# Fitting a minibinder to a bacterial thioredoxin-like protein

The starting design is a 94-residue minibinder that lays its first strand alongside a strand near the C-terminus of its target, a bacterial thioredoxin-like fold domain-containing protein.

Target: MQFIVYTRRGDSHGATIAGLIRALLSSRMVAGHVQLIDDPDLLRMNYISNVPTVMLDGSYISSGYVPTRSELETAIDRRQQALALSRSVFENTGDSRRWRR

Starting design: SLETAELEIVKKGKLLIISFEELKSGSATVSIELITKDGSRSFILLGKMSVDEFEKLAKKIEDKFDSFFDNPSLVKDFIKKNYPSLQLFDFHFN

Predicted complex (target, then binder):
């Protein structure tokens, strides 16, 4: 699973959120990544109008506020459940190859 | 407009997902996920890459499907050897 934390340069909230996410992933033994983005041009290009903004696998967790530990844990649990369901489905299907662009 | 792409391969209880997201700066995020019933391993890359270069990378990973599932740490070695300008962020070793 992939997290993106949008922040401003010089704002410690982004690093704090990223640290909490990494700790949660480690303590739950969940494979994942946290990308911290503080480039104003990247924020504008990705239509981020408020910071901090936290995303997981393309879905918002929070926009314009620091998410709670509980909100992050819920997002991780829901994503794990979706991935587990997807894994179960592919184990019951034949071989496949699909591009999406 | 900004490009995205994804390759999904299911083979004998193994799921490979390789995704690309282009940023306006010309940088891209690439995700490589190796998923089995027993768990998963993922690698995230950041750096300059076009969607056409991503397609070539994805095909090379597909060609090494069996070896990468047998030893996922080889993905890191492959990227560092063949794409040394890409940064690996918060990758997980198991």
């Amino acid at each position: 699973m992939q997290f993106i934390v949008y922040t401003r340069r010089g704002d410690s909230h982004g690093a704090t959120i990223a640290g909490l996410i990494r700790a949660l992933l480690s303590s739950r033994m969940v494979a994942g990544h946290v990308q911290l983005i503080d480039d104003p041009d990247l924020l504008r290009m990705n239509y981020i109008s408020n910071v901090p903004t936290v995303m997981l696998d393309g879905s918002y967790i929070s926009s314009g506020y620091v998410p709670t530990r509980s909100e992050l844990e819920t997002a991780i649990d829901r994503r794990q459940q979706a991935l587990a369901l997807s894994r179960s489905v592919f184990e019951n299907t034949g071989d496949s190859r699909r591009w999406r662009r | 407009s900004l490009e995205t792409a994804e390759l999904e391969i299911v083979k004998k209880g193994k799921l490979l997902i390789i995704s690309f997201e282009e940023l306006k700066s010309g940088s891209a995020t690439v995700s490589i996920e190796l998923i089995t019933k027993d768990g998963s391993r993922s690698f995230i890359l950041l750096g300059k890459m076009s969607v056409d270069e991503f397609e070539k990378l994805a095909k090379k990973i597909e060609d090494k499907f069996d070896s990468f599932f047998d030893n996922p740490s080889l993905v890191k070695d492959f990227i560092k050897k063949n794409y040394p300008s890409l940064q690996l962020f918060d990758f997980h070793f198991n």

Binder residues E6, E8 and V10 form backbone hydrogen bonds with target R100, R98 and S96. The binder's first helix rests against target R97, W99 and R101, while its L15 and I35 meet target F90.

Every structure and binding effect here is inferred by computation, not observed in an experiment. Each variant is compared with the baseline, the best design so far, and every replacement is in the binder.

## E21D and S40A

E21, in strand 2, has no steady partner, and S40, in strand 4, grazes target R87. Does predicted binding survive E21D and S40A intact?

Result: Yes, about intact, and the baseline stays. D21 brushes target S59, while A40 has no steady contact. The pose shifts, bringing binder F43 against target D57 and G58 but breaking binder E6's salt bridge to target R100 and I35's contact with target F90. Gains and losses may cancel.

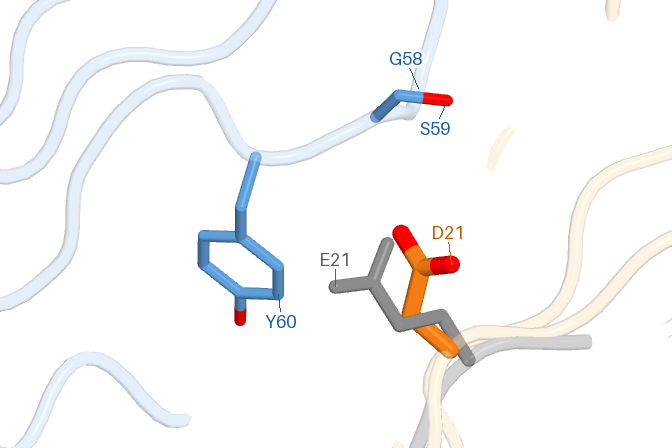
E21D near target G58, S59 and Y60, with the old side chain gray, the new one orange and target residues blue. In every panel, a dashed line is a polar contact in that particular model; the text counts only contacts that most of the models share.

## E21N, I35Y, K37E and E62Y

E21 lacks a steady partner, I35 in strand 3 rests on target F90, loop residue K37 grazes target R87, and helical E62 pairs with target R97. Which way do these four replacements move predicted binding?

Result: Downward, so they are dropped. No reliable pose emerges. Tyrosine cannot keep E62's salt bridge, a plausible cost, but any of the four could be responsible.

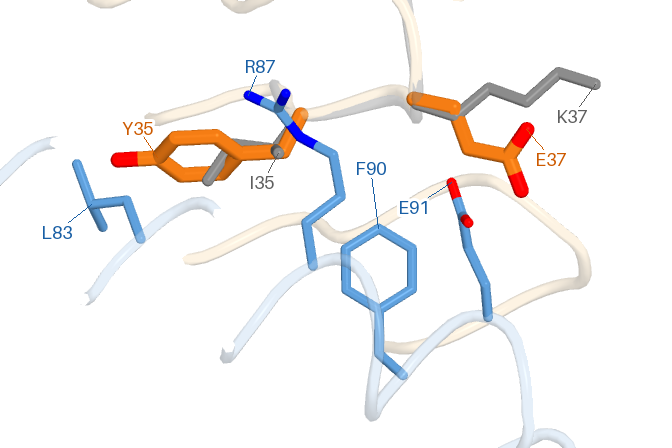
I35Y and K37E near target L83, R87, F90 and E91.

## E8V and K37R

E8 holds target R98 through both a backbone hydrogen bond and a salt bridge, while K37 only skims target R87. Which is predicted to bind more strongly, this variant or the baseline?

Result: The variant appears stronger and becomes the baseline. V8 gives up the salt bridge but keeps the backbone bond, and R37 hydrogen-bonds to the backbone of target F90. Valine's preference for strands and arginine's reach could each help.

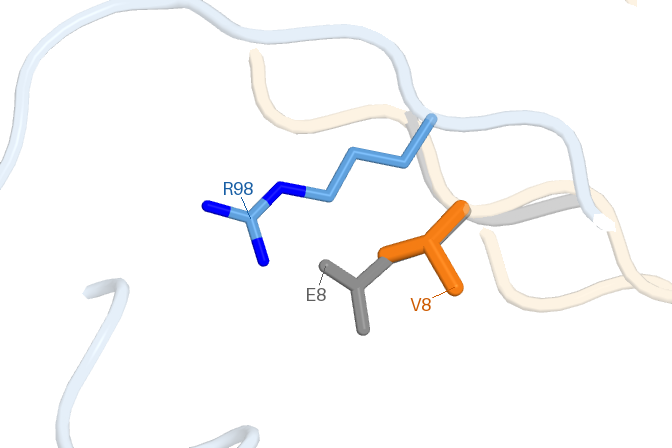
E8V beside target R98.

## F54S

F54, in the first helix, lies against target W99. Can you tell whether F54S loses or gains predicted affinity?

Result: It loses a great deal and is discarded. The complex cannot be modelled with confidence. A small, polar serine probably leaves the tryptophan without its hydrophobic partner, and it may also loosen the binder's own core.

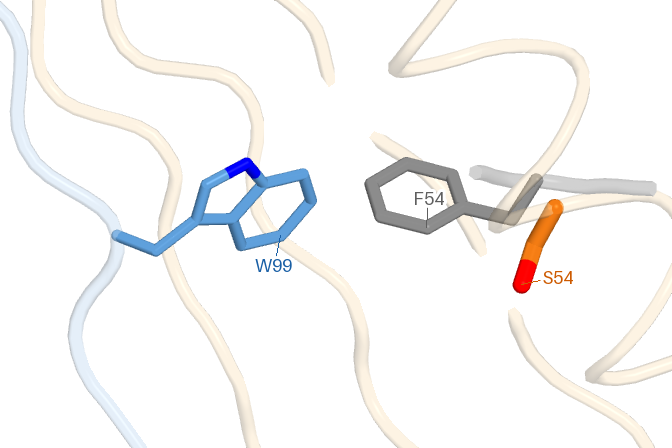
F54S beside target W99.

## K14A and F91M

K14, in strand 2, lightly touches target F90, and F91, in strand 5, sits against target Q2. Does predicted binding withstand K14A and F91M?

Result: No, it weakens, and the baseline stands. The binder's placement becomes uncertain. Trading a rigid ring for flexible methionine may matter, but its effect cannot be separated from the loss of the lysine.

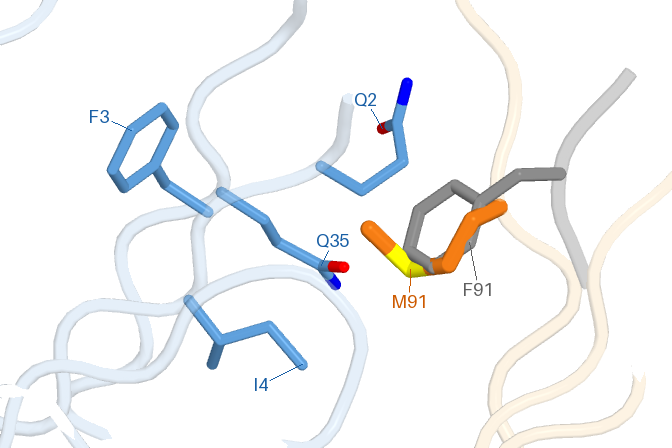
F91M near target Q2, F3, I4 and Q35.

## E6D and S31K

In the baseline, E6 makes a backbone hydrogen bond with target R100, and S31, in strand 3, brushes target D57. In which direction, if any, does predicted binding change?

Result: There is no clear change, so neither replacement is kept. D6 retains the backbone bond and forms salt bridges with target R78 and R100. K31 hydrogen-bonds to target S59 and the backbone of D57, but brings its positive charge close to target R79. That repulsion may offset the gains.

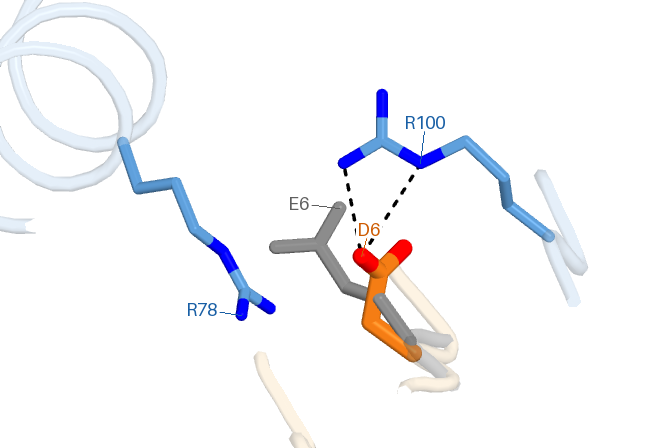
E6D with target R78 and R100.

## L7M, K11I, L15R and L23F

In strand 1, L7 contacts target R97 and W99, and K11 meets target D95. In strand 2, L15 rests on target S86 and F90, and L23 on target Y60. How does this variant rank against the baseline?

Result: The baseline is predicted to bind more strongly and remains. The variant finds no dependable pose. L15R puts a charge on a largely hydrophobic patch, and K11I removes one beside an aspartate. Both are suspects, though neither is tested alone.

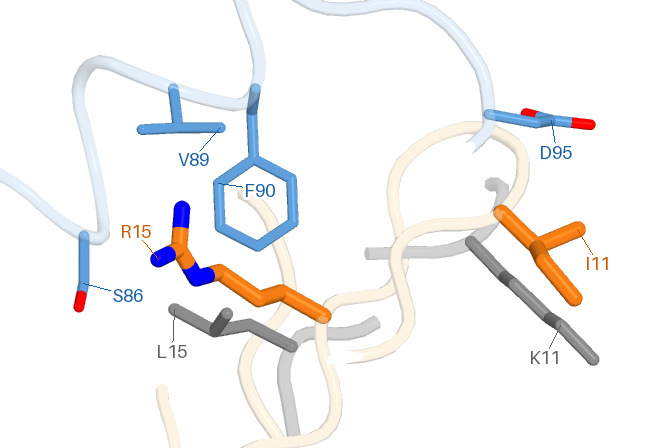
L15R and K11I near target S86, V89, F90 and D95.

## F54L

Return to F54 and its contact with target W99. Does a leucine here lose or gain predicted affinity?

Result: It loses affinity, and phenylalanine stays. Again the pose is uncertain, although the setback is smaller than with serine. Hydrophobicity alone seems insufficient: the ring's size or flat face probably matters too.

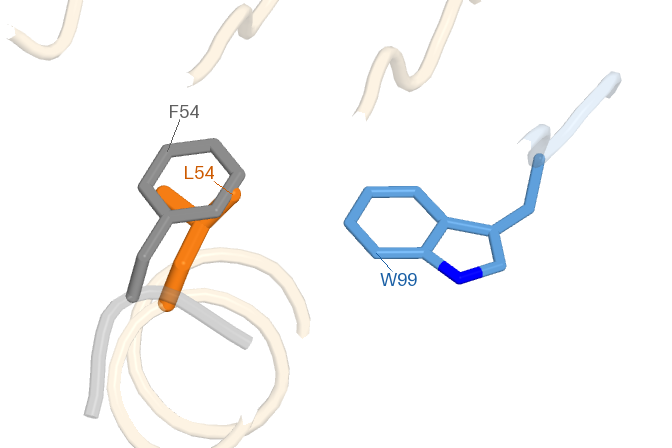
F54L beside target W99.

## E55K

Next along the helix, E55 leans on target W99 and R101 and forms a salt bridge with the latter. Does predicted binding survive the charge reversal?

Result: No, it weakens, so E55 is retained. No trustworthy pose is found. Lysine likely turns an attraction into a repulsion at the target's arginine-rich end.

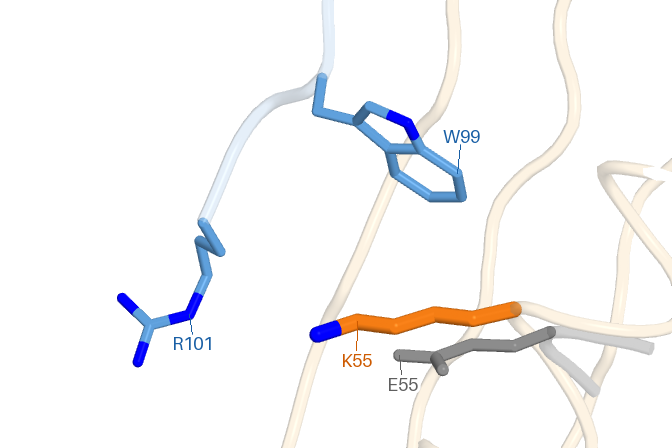
E55K near target W99 and R101.

## I44G and F89N

I44, in strand 4, lies against target D57 and G58. F89, in strand 5, contacts target I4, Q35 and I37. Which way does predicted binding move when both hydrophobic side chains go?

Result: Sharply upward, and this variant becomes the baseline. G44 just grazes target G58 and Y60, while N89 hydrogen-bonds to that tyrosine. Elsewhere, binder K24 and S25 reach target Y65, and K24 forms a salt bridge with target E71. Removing bulk may let the sheet settle into a better fit, but the two replacements share the credit.

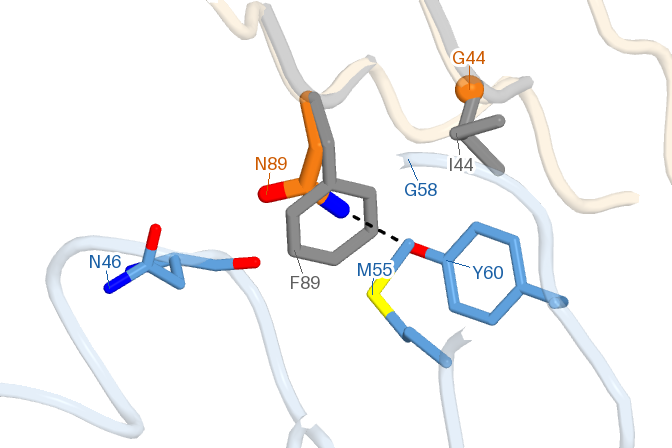
F89N and I44G near target N46, M55, G58 and Y60.

## E6D and F54V

E6 now holds target R100 by both a backbone bond and a salt bridge, and F54 still sits against target W99. Which ranks higher for predicted binding, the variant or the baseline?

Result: The baseline, which stays in place. D6 keeps the backbone bond and moves its salt bridge to target R98. V54 hardly reaches target W99, and binder E55 loses its salt bridge to target R101. Valine is the likelier cause, since serine and leucine also fall short here and E6D appears in an earlier neutral variant.

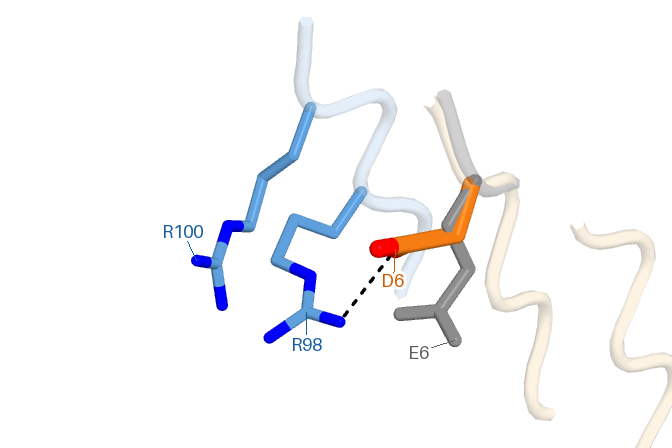
E6D with target R98 and R100.

## I35K

I35 rests against F90 on the target's helix. Would you expect a lysine here to lose or gain affinity?

Result: Neither gain nor loss is predicted, and the baseline is unchanged. K35 contacts target F90 and S86 and hydrogen-bonds to the serine, while binder N89 loses its hydrogen bond to target Y60. Lysine's hydrocarbon stem can apparently stand in for isoleucine.

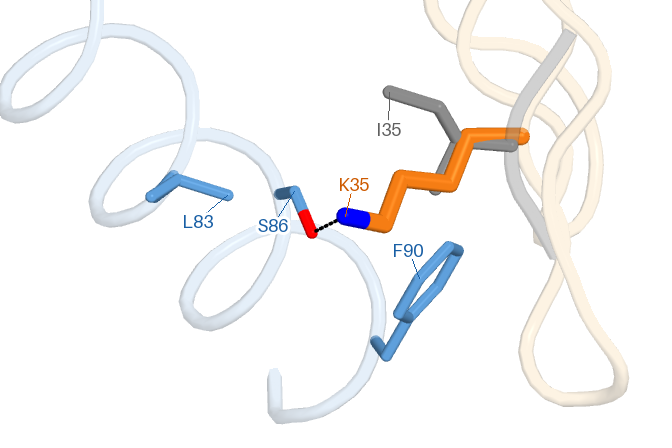
I35K near target L83, S86 and F90.

## S42I

S42, in strand 4, makes only glancing contact with target D57 and G58. Does predicted binding hold up with a larger, hydrophobic side chain?

Result: Yes, and it improves, so S42I is carried forward. I42 settles against target D57. Binder T29 gains a hydrogen bond to the backbone of target Y60, and binder N89 meets target M55, although it loses its own bond to Y60. Isoleucine probably fills space that serine leaves open, and it suits a strand.

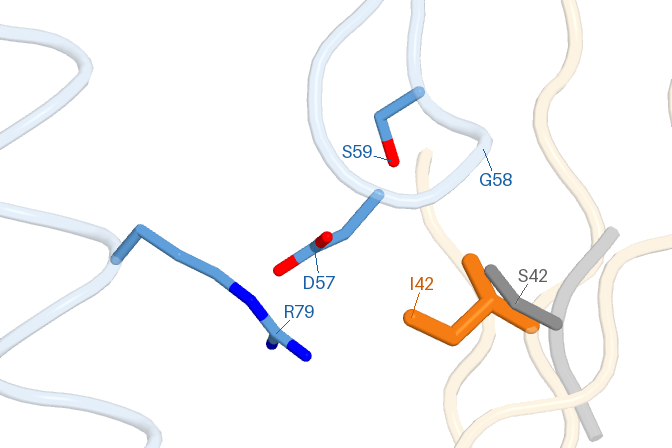
S42I near target D57, G58, S59 and R79.

## T29S, I35K, R37K and F93L

T29, in strand 3, touches target Y60 and bonds to its backbone. I35 and R37 both contact target F90, with R37 also bonding to its backbone. F93, in strand 5, skims target D57, R79 and L83. Which way does predicted binding go?

Result: Upward, and all four replacements enter the baseline. S29 preserves the contacts with target Y60, K35 spans target S86 and F90, and binder L23 gains contact with target I61. K37 and L93 touch the target only lightly. These contacts do not clearly explain the gain, and I35K alone is neutral on an earlier baseline.

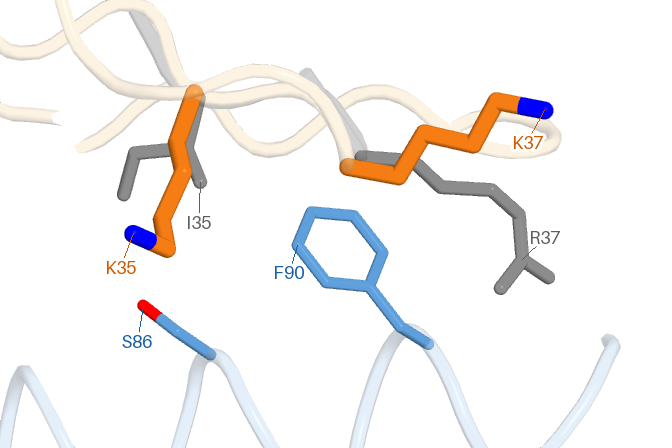
I35K and R37K near target S86 and F90.

## V8Y, L23W, K37D and E62Y

V8 touches target L85 and bonds to the backbone of target R98. L23 meets target I61, K37 grazes target F90, and E62 pairs with target R97. Is the variant or the baseline predicted to bind more strongly?

Result: The baseline, so these replacements are dropped. Y8 keeps valine's contacts, D37 still grazes target F90, and W23 spreads across target Y60 through S63. However, Y62 loses the salt bridge to target R97, and binder L15 parts from target L85 and V89. Those losses may outweigh the wider contact.

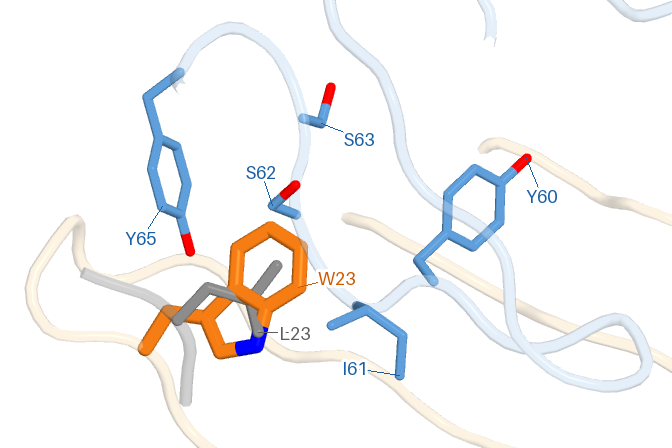
L23W along target Y60, I61, S62, S63 and Y65.

## L23K and K35R

L23 sits against target I61, and K35 against target S86 and F90. Does this variant lose or gain predicted affinity?

Result: It loses heavily and is set aside. K23 hydrogen-bonds to the backbone of target I61, and R35 keeps lysine's contacts while adding a bond to target S86. Yet binder K24 loses target Y65 and its salt bridge with target E71. A new charge at position 23 may displace the neighboring loop, though K35R cannot be cleared.

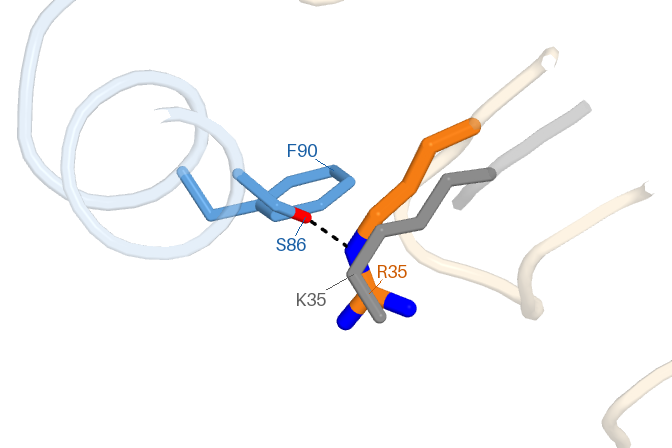
K35R beside target S86 and F90.

## What this target wants from a binder

The best design carries E8V, T29S, I35K, S42I, I44G, F89N and F93L, with position 37 back at lysine. It is predicted to bind far better than the start, through a confidently modelled interface.

Final design: SLETAELVIVKKGKLLIISFEELKSGSASVSIELKTKDGSRIFGLLGKMSVDEFEKLAKKIEDKFDSFFDNPSLVKDFIKKNYPSLQLNDFHLN

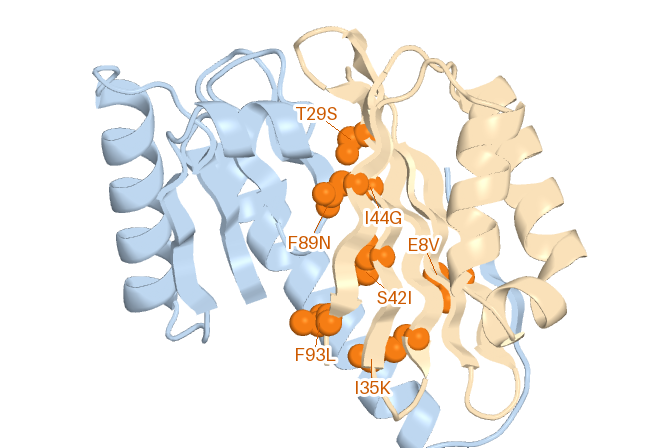
The whole final complex, with the target pale blue, the binder pale orange and side chains that differ from the start as orange spheres.

The predictions favor a binder strand that pairs with target S96, R98 and R100 through positions 10, 8 and 6. Beside it, they favor phenylalanine at binder position 54 against target W99, with acidic E55 and E62 facing target R101 and R97. Along the target's helix, binder V8, V10 and L15 supply hydrophobic contact around L85 and V89, while position 35 accepts isoleucine or lysine against F90.

Around target D57 through Y60, the favored arrangement is isoleucine at binder position 42, with glycine at 44 and asparagine at 89 taken as a pair. Binder L23 meets target I61, and its neighbor K24 reaches target Y65 and E71.

The predictions argue most clearly against shrinking F54 or reversing the charge of E55. Replacing L23 or E62 also looks risky, although that evidence comes only from combined replacements.